How do you grip a surface that is part lysine-rich helix and part greasy strand, with polar groups scattered along it? That is the problem posed by this site on an SCP2 domain-containing protein from Priestia, and our binder is an antibody Fv.

Here is the target: MKLKTLVHSFMKRLTKSAHLLPLMGEEYFVISLQDETDSYSLLISKGEQIVVSGLVQQANVRIQGDNKSYYDLLLSLEALQKLSKQHQVVIEGSFADVLKAEMLIKLATKEQKGKVVQLAS

And here is the starting design: VH: QVQLVQSGAEVKKPGASVKVSCKASGYTFKFQEMHWVRQAPGQGLEWMGRIVVHKGRTKYAPRLQDRVTMTRDTSTSTVYMELSSLRSEDTAVYYCARENNQGIEYWGQGTTVTVSS VL: DVVMTQSPLSLPVTLGQPASISCKSSQSLMLAEGLNQLNWFQQRPGQSPRRLIYWASDRASGVPDRFSGSGSGTDFTLKISRVEAEDVGVYYCMQNQYLPYTFGQGTRLEIK

Predicted starting complex, target first:
Amino acid sequence: MKLKTLVHSFMKRLTKSAHLLPLMGEEYFVISLQDETDSYSLLISKGEQIVVSGLVQQANVRIQGDNKSYYDLLLSLEALQKLSKQHQVVIEGSFADVLKAEMLIKLATKEQKGKVVQLAS
Amino acid sequence: QVQLVQSGAEVKKPGASVKVSCKASGYTFKFQEMHWVRQAPGQGLEWMGRIVVHKGRTKYAPRLQDRVTMTRDTSTSTVYMELSSLRSEDTAVYYCARENNQGIEYWGQGTTVTVSS
Amino acid sequence: DVVMTQSPLSLPVTLGQPASISCKSSQSLMLAEGLNQLNWFQQRPGQSPRRLIYWASDRASGVPDRFSGSGSGTDFTLKISRVEAEDVGVYYCMQNQYLPYTFGQGTRLEIK
Repeated sequence: MKLKTLVHSFMKRLTKSAHLLPLMGEEYFVISLQDETDSYSLLISKGEQIVVSGLVQQANVRIQGDNKSYYDLLLSLEALQKLSKQHQVVIEGSFADVLKAEMLIKLATKEQKGKVVQLAS
Repeated sequence: QVQLVQSGAEVKKPGASVKVSCKASGYTFKFQEMHWVRQAPGQGLEWMGRIVVHKGRTKYAPRLQDRVTMTRDTSTSTVYMELSSLRSEDTAVYYCARENNQGIEYWGQGTTVTVSS
Repeated sequence: DVVMTQSPLSLPVTLGQPASISCKSSQSLMLAEGLNQLNWFQQRPGQSPRRLIYWASDRASGVPDRFSGSGSGTDFTLKISRVEAEDVGVYYCMQNQYLPYTFGQGTRLEIK
């Protein structure tokens, strides 16, 4: 599954996760994702959640990894910190920002994973 | 609120060029992906291309790629579309539009470009 | 280029009656299961297009619930459960899976 597919599927789940709005601020929180061939930046605020092609200049968190690591991360098969500890991804960002990114990924994916089974398309 | 405000109507002769502007407001402009779509009189919608604002990276419809140029000015929150070597079939309303992760979301008011001798 | 085919191209409808518009894509628009890159737009006379539906079935903010979208892969449908006078205009489907983005020919909805 290509990074584009994983990123857009995750952002759809995040956009439908109204319960996560209290974790979002007025300014963008920016997560940049890069694999061997592609890069995307996720811009997350209360007002909107958007995907931009490529890396942006000022990201709160930058993640570098291969396609399998993104599959495991964005489908909630493995935690971000576990992937980092196992050297499957490289993470750049402040401690607080990395924790926030992990929380958004974990909670959006974990909650929607259960609800996706229950939802019609 | 997001608003996309376009420049005024243009009348051009065949062989000339036109440059249409689209000023964005409301959100951080540099993170936007902006599209141009045109509509000839009584006809459907035709995608012309897009620009990724923060990098200035463009992609154009193959039918137009030799004649269209899209640029941006981040200091004025404005994107531009320039179409050269105008022909009568380029007579249309030209729209700018913003994309998000859901598709094209907001449209400008449109700019009428008339190409006549 | 992905060809988008709408039918019918002209749709006269009696006020209060349902309307249905078909859109077919020459290629699958499914990016992932449950995620189809298809939009529906409404263009009222003299106005810019307005987004009605995204992801094939999700209603945009401010769009009345009488509008609904369905379908997956290559076959999509826009339905209006009870047509109102304000619904007059041209309806377009658009795919955003592949560049260049492409639109259907449009369906003109009129009150008969």

However plausible they seem, the structures and binding effects I describe are computed, not measured. Numbering is sequential along each chain. Binder residues carry the label VH or VL, and unlabeled residues belong to the target.

We begin by comparing VH Y27K with the starting design, and its binding is predicted to be better. The start has no reliable placement on the target, and the new CDR-H1 lysine makes no consistent contact, so the contacts cannot explain the gain. The mutation is carried forward.

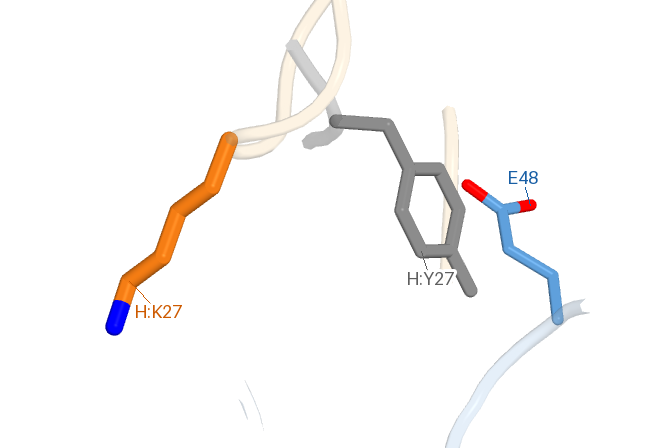
VH Y27K is shown with target Glu48, with the old side chain in gray, the new one in orange and the target in blue. Here and below, any dashes link polar atoms that lie close in one sampled model; the text counts only contacts that most of the models share.

Where does VH K55N stand? Its predicted affinity is greatly improved over the best design so far. In CDR-H2, the lysine only grazes Leu55, and the asparagine only grazes Ser53. Nearby, however, VH Glu33 gains a hydrogen bond to Ser53 and VH His54 settles against Gly54, while VL Trp55 loses contact with Lys16. I infer that the shorter, neutral side chain lets its neighbors sit better. We keep it.

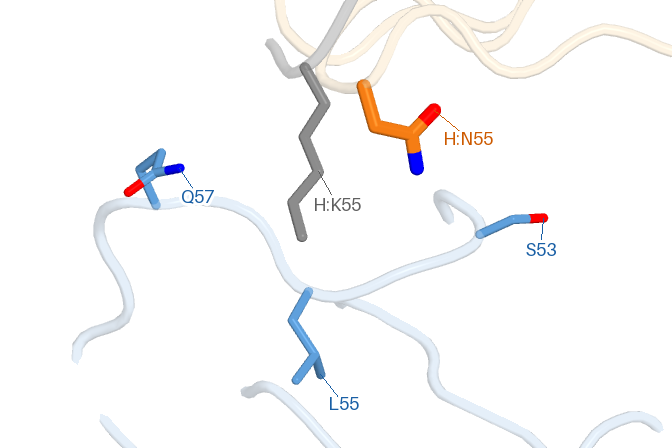
VH K55N is shown with target Ser53, Leu55 and Gln57.

For VL D58P, the computed effect on binding is strongly unfavorable. The CDR-L2 aspartate forms a salt bridge with Lys16, and with proline the binder can no longer be placed reliably. Proline removes the charge and restricts the backbone, and either could be responsible. The aspartate stays.

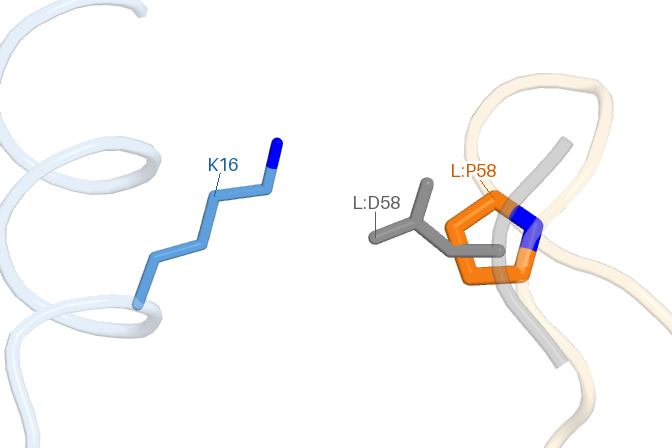
VL D58P is shown with target Lys16.

Once VH N101G is in the sequence, affinity is expected to be higher. The CDR-H3 asparagine rests against Val51, whereas glycine makes a backbone hydrogen bond to His8. Next door, VH Asn100 now pairs its backbone with that of Val51, and VH Glu33 meets Val52. Losing the side chain probably frees the loop to line up along the strand. We carry the glycine forward.

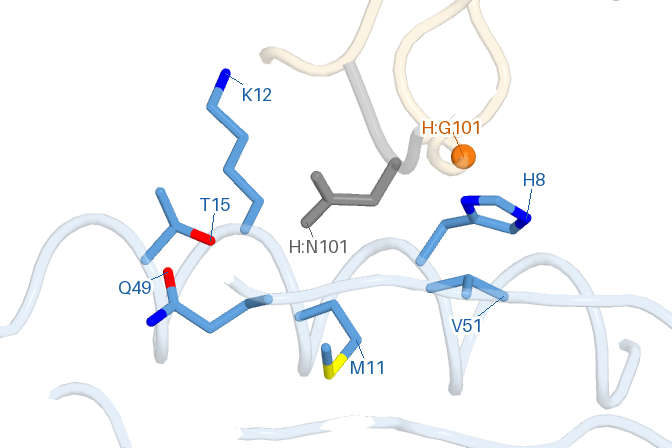
VH N101G appears among target residues including His8, Gln49 and Val51.

What is modeled next is VH F31M, and it appears to leave binding about the same. Both side chains lie against Leu43 and Val56 from CDR-H1, which suggests that this hydrophobic patch does not require an aromatic ring. We stay with phenylalanine.

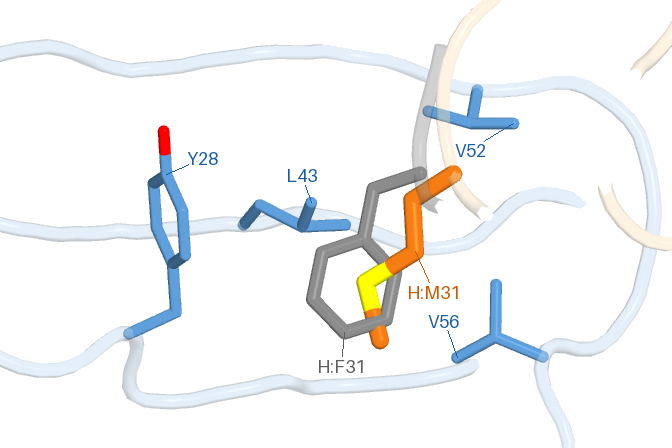
VH F31M is shown with target Tyr28, Leu43, Val52 and Val56.

As I read the prediction, VH F31P is essentially a non-event for binding. Proline also covers Leu43 and Val56. Around it, VH His54 trades Gly54 and Leu55 for Val52, VH Asn100 picks up Ile50, and VH Thr28 leaves Tyr28. Those shifts may roughly cancel, and phenylalanine remains.

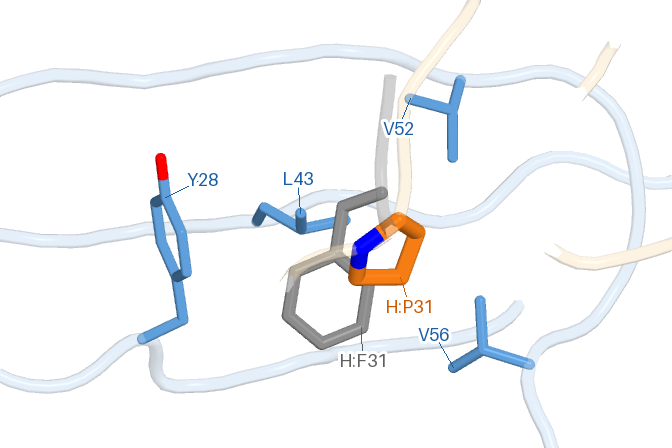
VH F31P is shown with target Tyr28, Leu43, Val52 and Val56.

When VH E33G is set against the best design so far, its predicted binding is far worse. This CDR-H1 glutamate touches Val52 and hydrogen-bonds to both the backbone and the side chain of Ser53. Glycine has no side chain to do that work, and the model finds no dependable binding arrangement. The glutamate looks like an anchor, and we retain it.

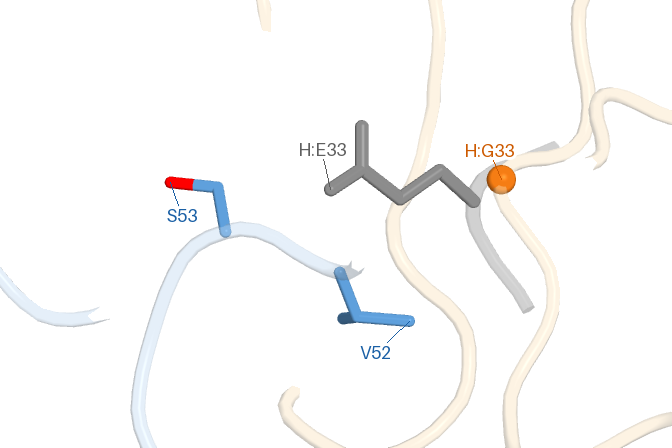
VH E33G is shown with target Val52 and Ser53.

With VL L35I, modeled affinity is diminished. The CDR-L1 leucine spans His8, Ser9 and Lys12 on the helix, while isoleucine misses His8. The two are isomers, but isoleucine branches closer to the backbone, so shape seems to matter here. Leucine stays.

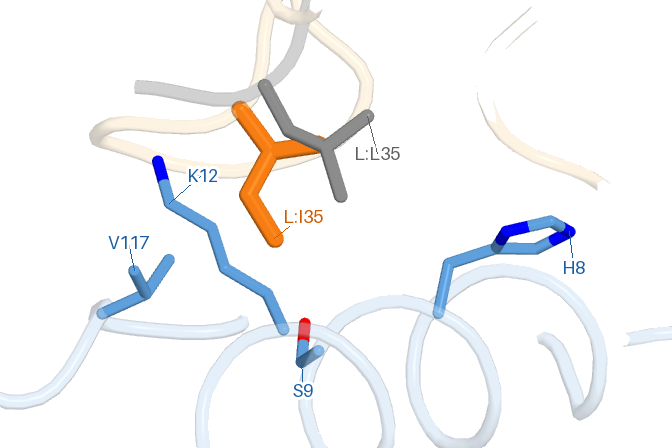
VL L35I is shown with target His8, Ser9, Lys12 and Val117.

The next step, VH Q32H, has a favorable predicted effect on binding. The CDR-H1 glutamine merely brushes Val52, but histidine sits against Ile50. VH Phe31 also reaches Val30, and VH His54 takes over the Val52 contact from VH Glu33. A flat ring plausibly covers the hydrophobic strand better than a flexible amide does. This becomes the best design so far.

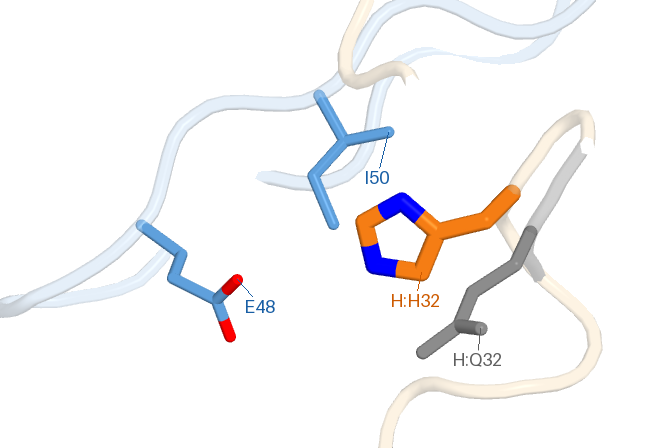
VH Q32H is shown with target Glu48 and Ile50.

Put VL E33D into the sequence, and expected affinity is much lower. The CDR-L1 glutamate has no regular partner, while aspartate forms a salt bridge with Arg13. Across the interface, VH Glu33 regains Val52, but VH Thr28 loses Ile50, and VH Phe31 loses Val30 and Val56. Perhaps the new ion pair draws the binder away from more valuable hydrophobic packing. We keep the glutamate.

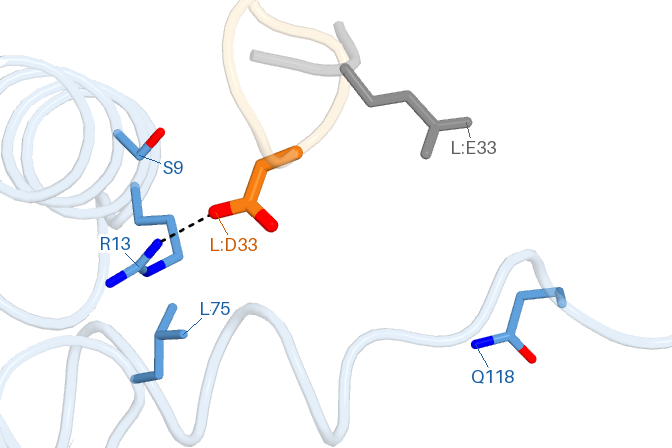
VL E33D is shown with target Ser9, Arg13, Leu75 and Gln118.

Now we model VH N100R, and it appears to impair binding. In CDR-H3, arginine preserves the asparagine's contact with Ile50 and its backbone bond to Val51. It adds packing and a salt bridge with Glu48, which also gains a hydrogen bond from VH His32. Yet VH Thr28 and VH Phe31 lose the same contacts as in the previous step, a cost the new bonds apparently fail to repay. Asparagine remains.

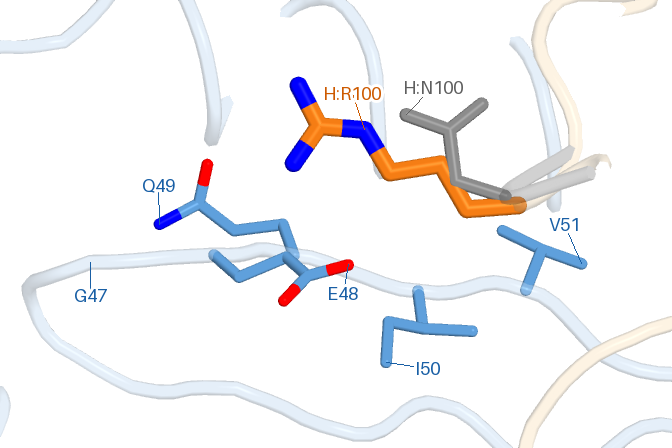
VH N100R appears with target residues including Glu48, Ile50 and Val51.

The way I see the model, VH H54I is a large loss for binding. The CDR-H2 histidine nestles among Val52, Gly54, Leu55 and Val56 and hydrogen-bonds to the Ser53 backbone. Isoleucine keeps only Val56. Those same VH Thr28 and VH Phe31 contacts disappear, although VL Glu33 reaches Gln118. This spot seems to suit a ring that can both pack and hydrogen-bond, and histidine stays.

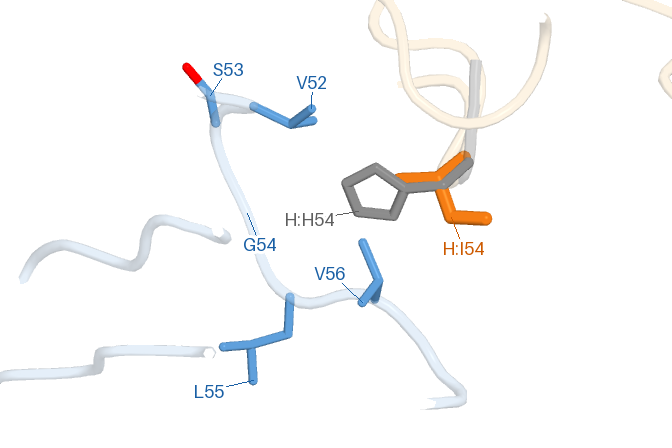
VH H54I is shown with the target segment from Val52 to Val56.

Weighed against the best design so far, VH Q102L is predicted to bind worse. The CDR-H3 glutamine skims Thr15 and Gln49, and leucine makes only glancing contact with His8, Met11, Gln49 and Val51. Meanwhile, VH Phe31 loses Val30 and VL Leu31 loses Lys4. The greasier side chain seems to find no snug pocket to compensate, and we leave it behind.

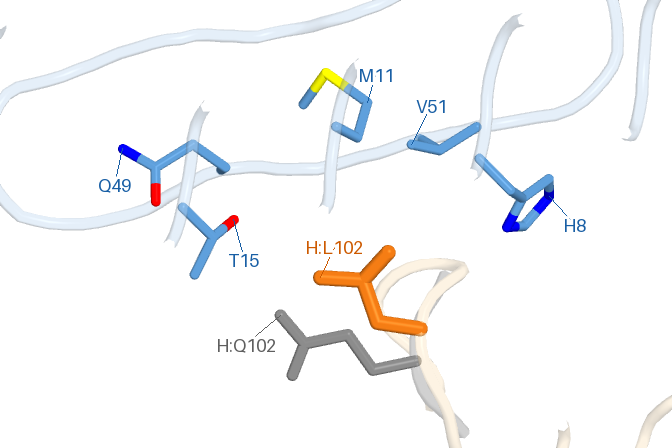
VH Q102L is shown with target His8, Met11, Thr15, Gln49 and Val51.

As for VL L31I, its computed affinity is reduced. This CDR-L1 leucine lies across Lys4, Thr5 and His8, and isoleucine gives up Lys4. VH Phe31 also parts from Val30 and Val56, while VH Glu33 picks up Val52. Branching near the backbone may again limit reach along the helix. We keep leucine.

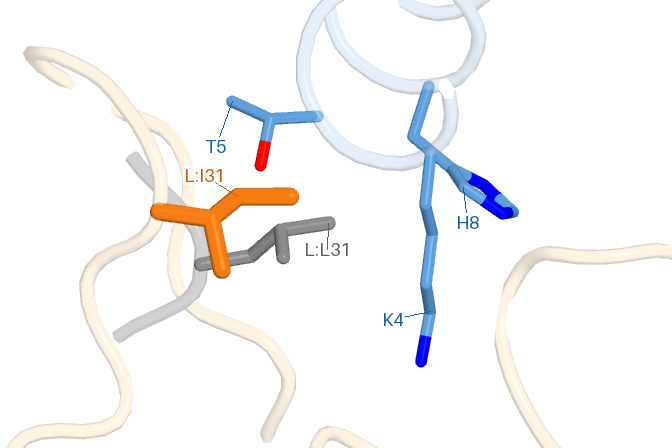
VL L31I is shown with target Lys4, Thr5 and His8.

For VL L35V, the predicted effect is very unfavorable. Of the leucine's partners, His8, Ser9 and Lys12, valine holds only Lys12. VH Thr28 also loses Ile50, and VH Phe31 loses Val30. From leucine to isoleucine to valine, helix coverage and predicted binding fall together, suggesting that reach is what counts. The mutation is dropped.

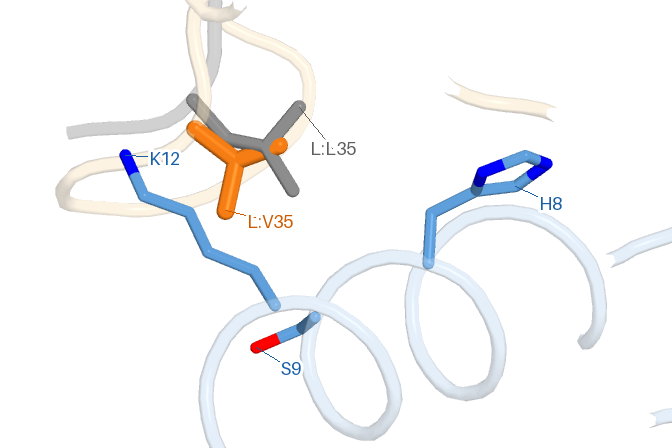
VL L35V is shown with target His8, Ser9 and Lys12.

The best design overall therefore combines Y27K, Q32H, K55N and N101G, all in VH, and is predicted to bind far better than the start, with a confidently modeled interface.

Here is its sequence: VH: QVQLVQSGAEVKKPGASVKVSCKASGKTFKFHEMHWVRQAPGQGLEWMGRIVVHNGRTKYAPRLQDRVTMTRDTSTSTVYMELSSLRSEDTAVYYCARENGQGIEYWGQGTTVTVSS VL: DVVMTQSPLSLPVTLGQPASISCKSSQSLMLAEGLNQLNWFQQRPGQSPRRLIYWASDRASGVPDRFSGSGSGTDFTLKISRVEAEDVGVYYCMQNQYLPYTFGQGTRLEIK

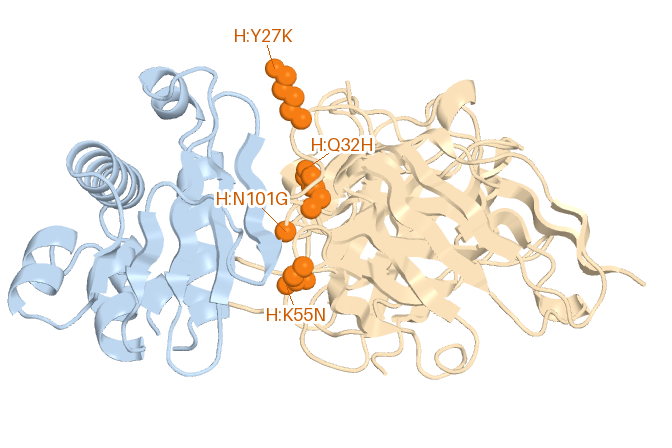
The final complex shows the target in pale blue, the binder in pale orange and the side chains that differ from the start as orange spheres.

So what does this target want? On the hydrophobic strands, the predictions favor a nonpolar residue at VH 31, where phenylalanine, methionine and proline fare alike, and histidine at VH 32 against Ile50. Around Ser53, they favor the hydrogen bonds of VH Glu33 and VH His54, with asparagine rather than lysine at VH 55. Glycine at VH 101 seems to help VH Asn100 pair with the Val51 backbone. Along the helix, they favor leucines at VL 31 and VL 35, and aspartate at VL 58 facing Lys16.

They argue against beta-branched replacements for those leucines, proline at VL 58, leucine at VH 102, and removing the hydrogen bonds to Ser53. They also disfavor new salt bridges that come with a loss of hydrophobic packing, so judge each mutation across the whole interface.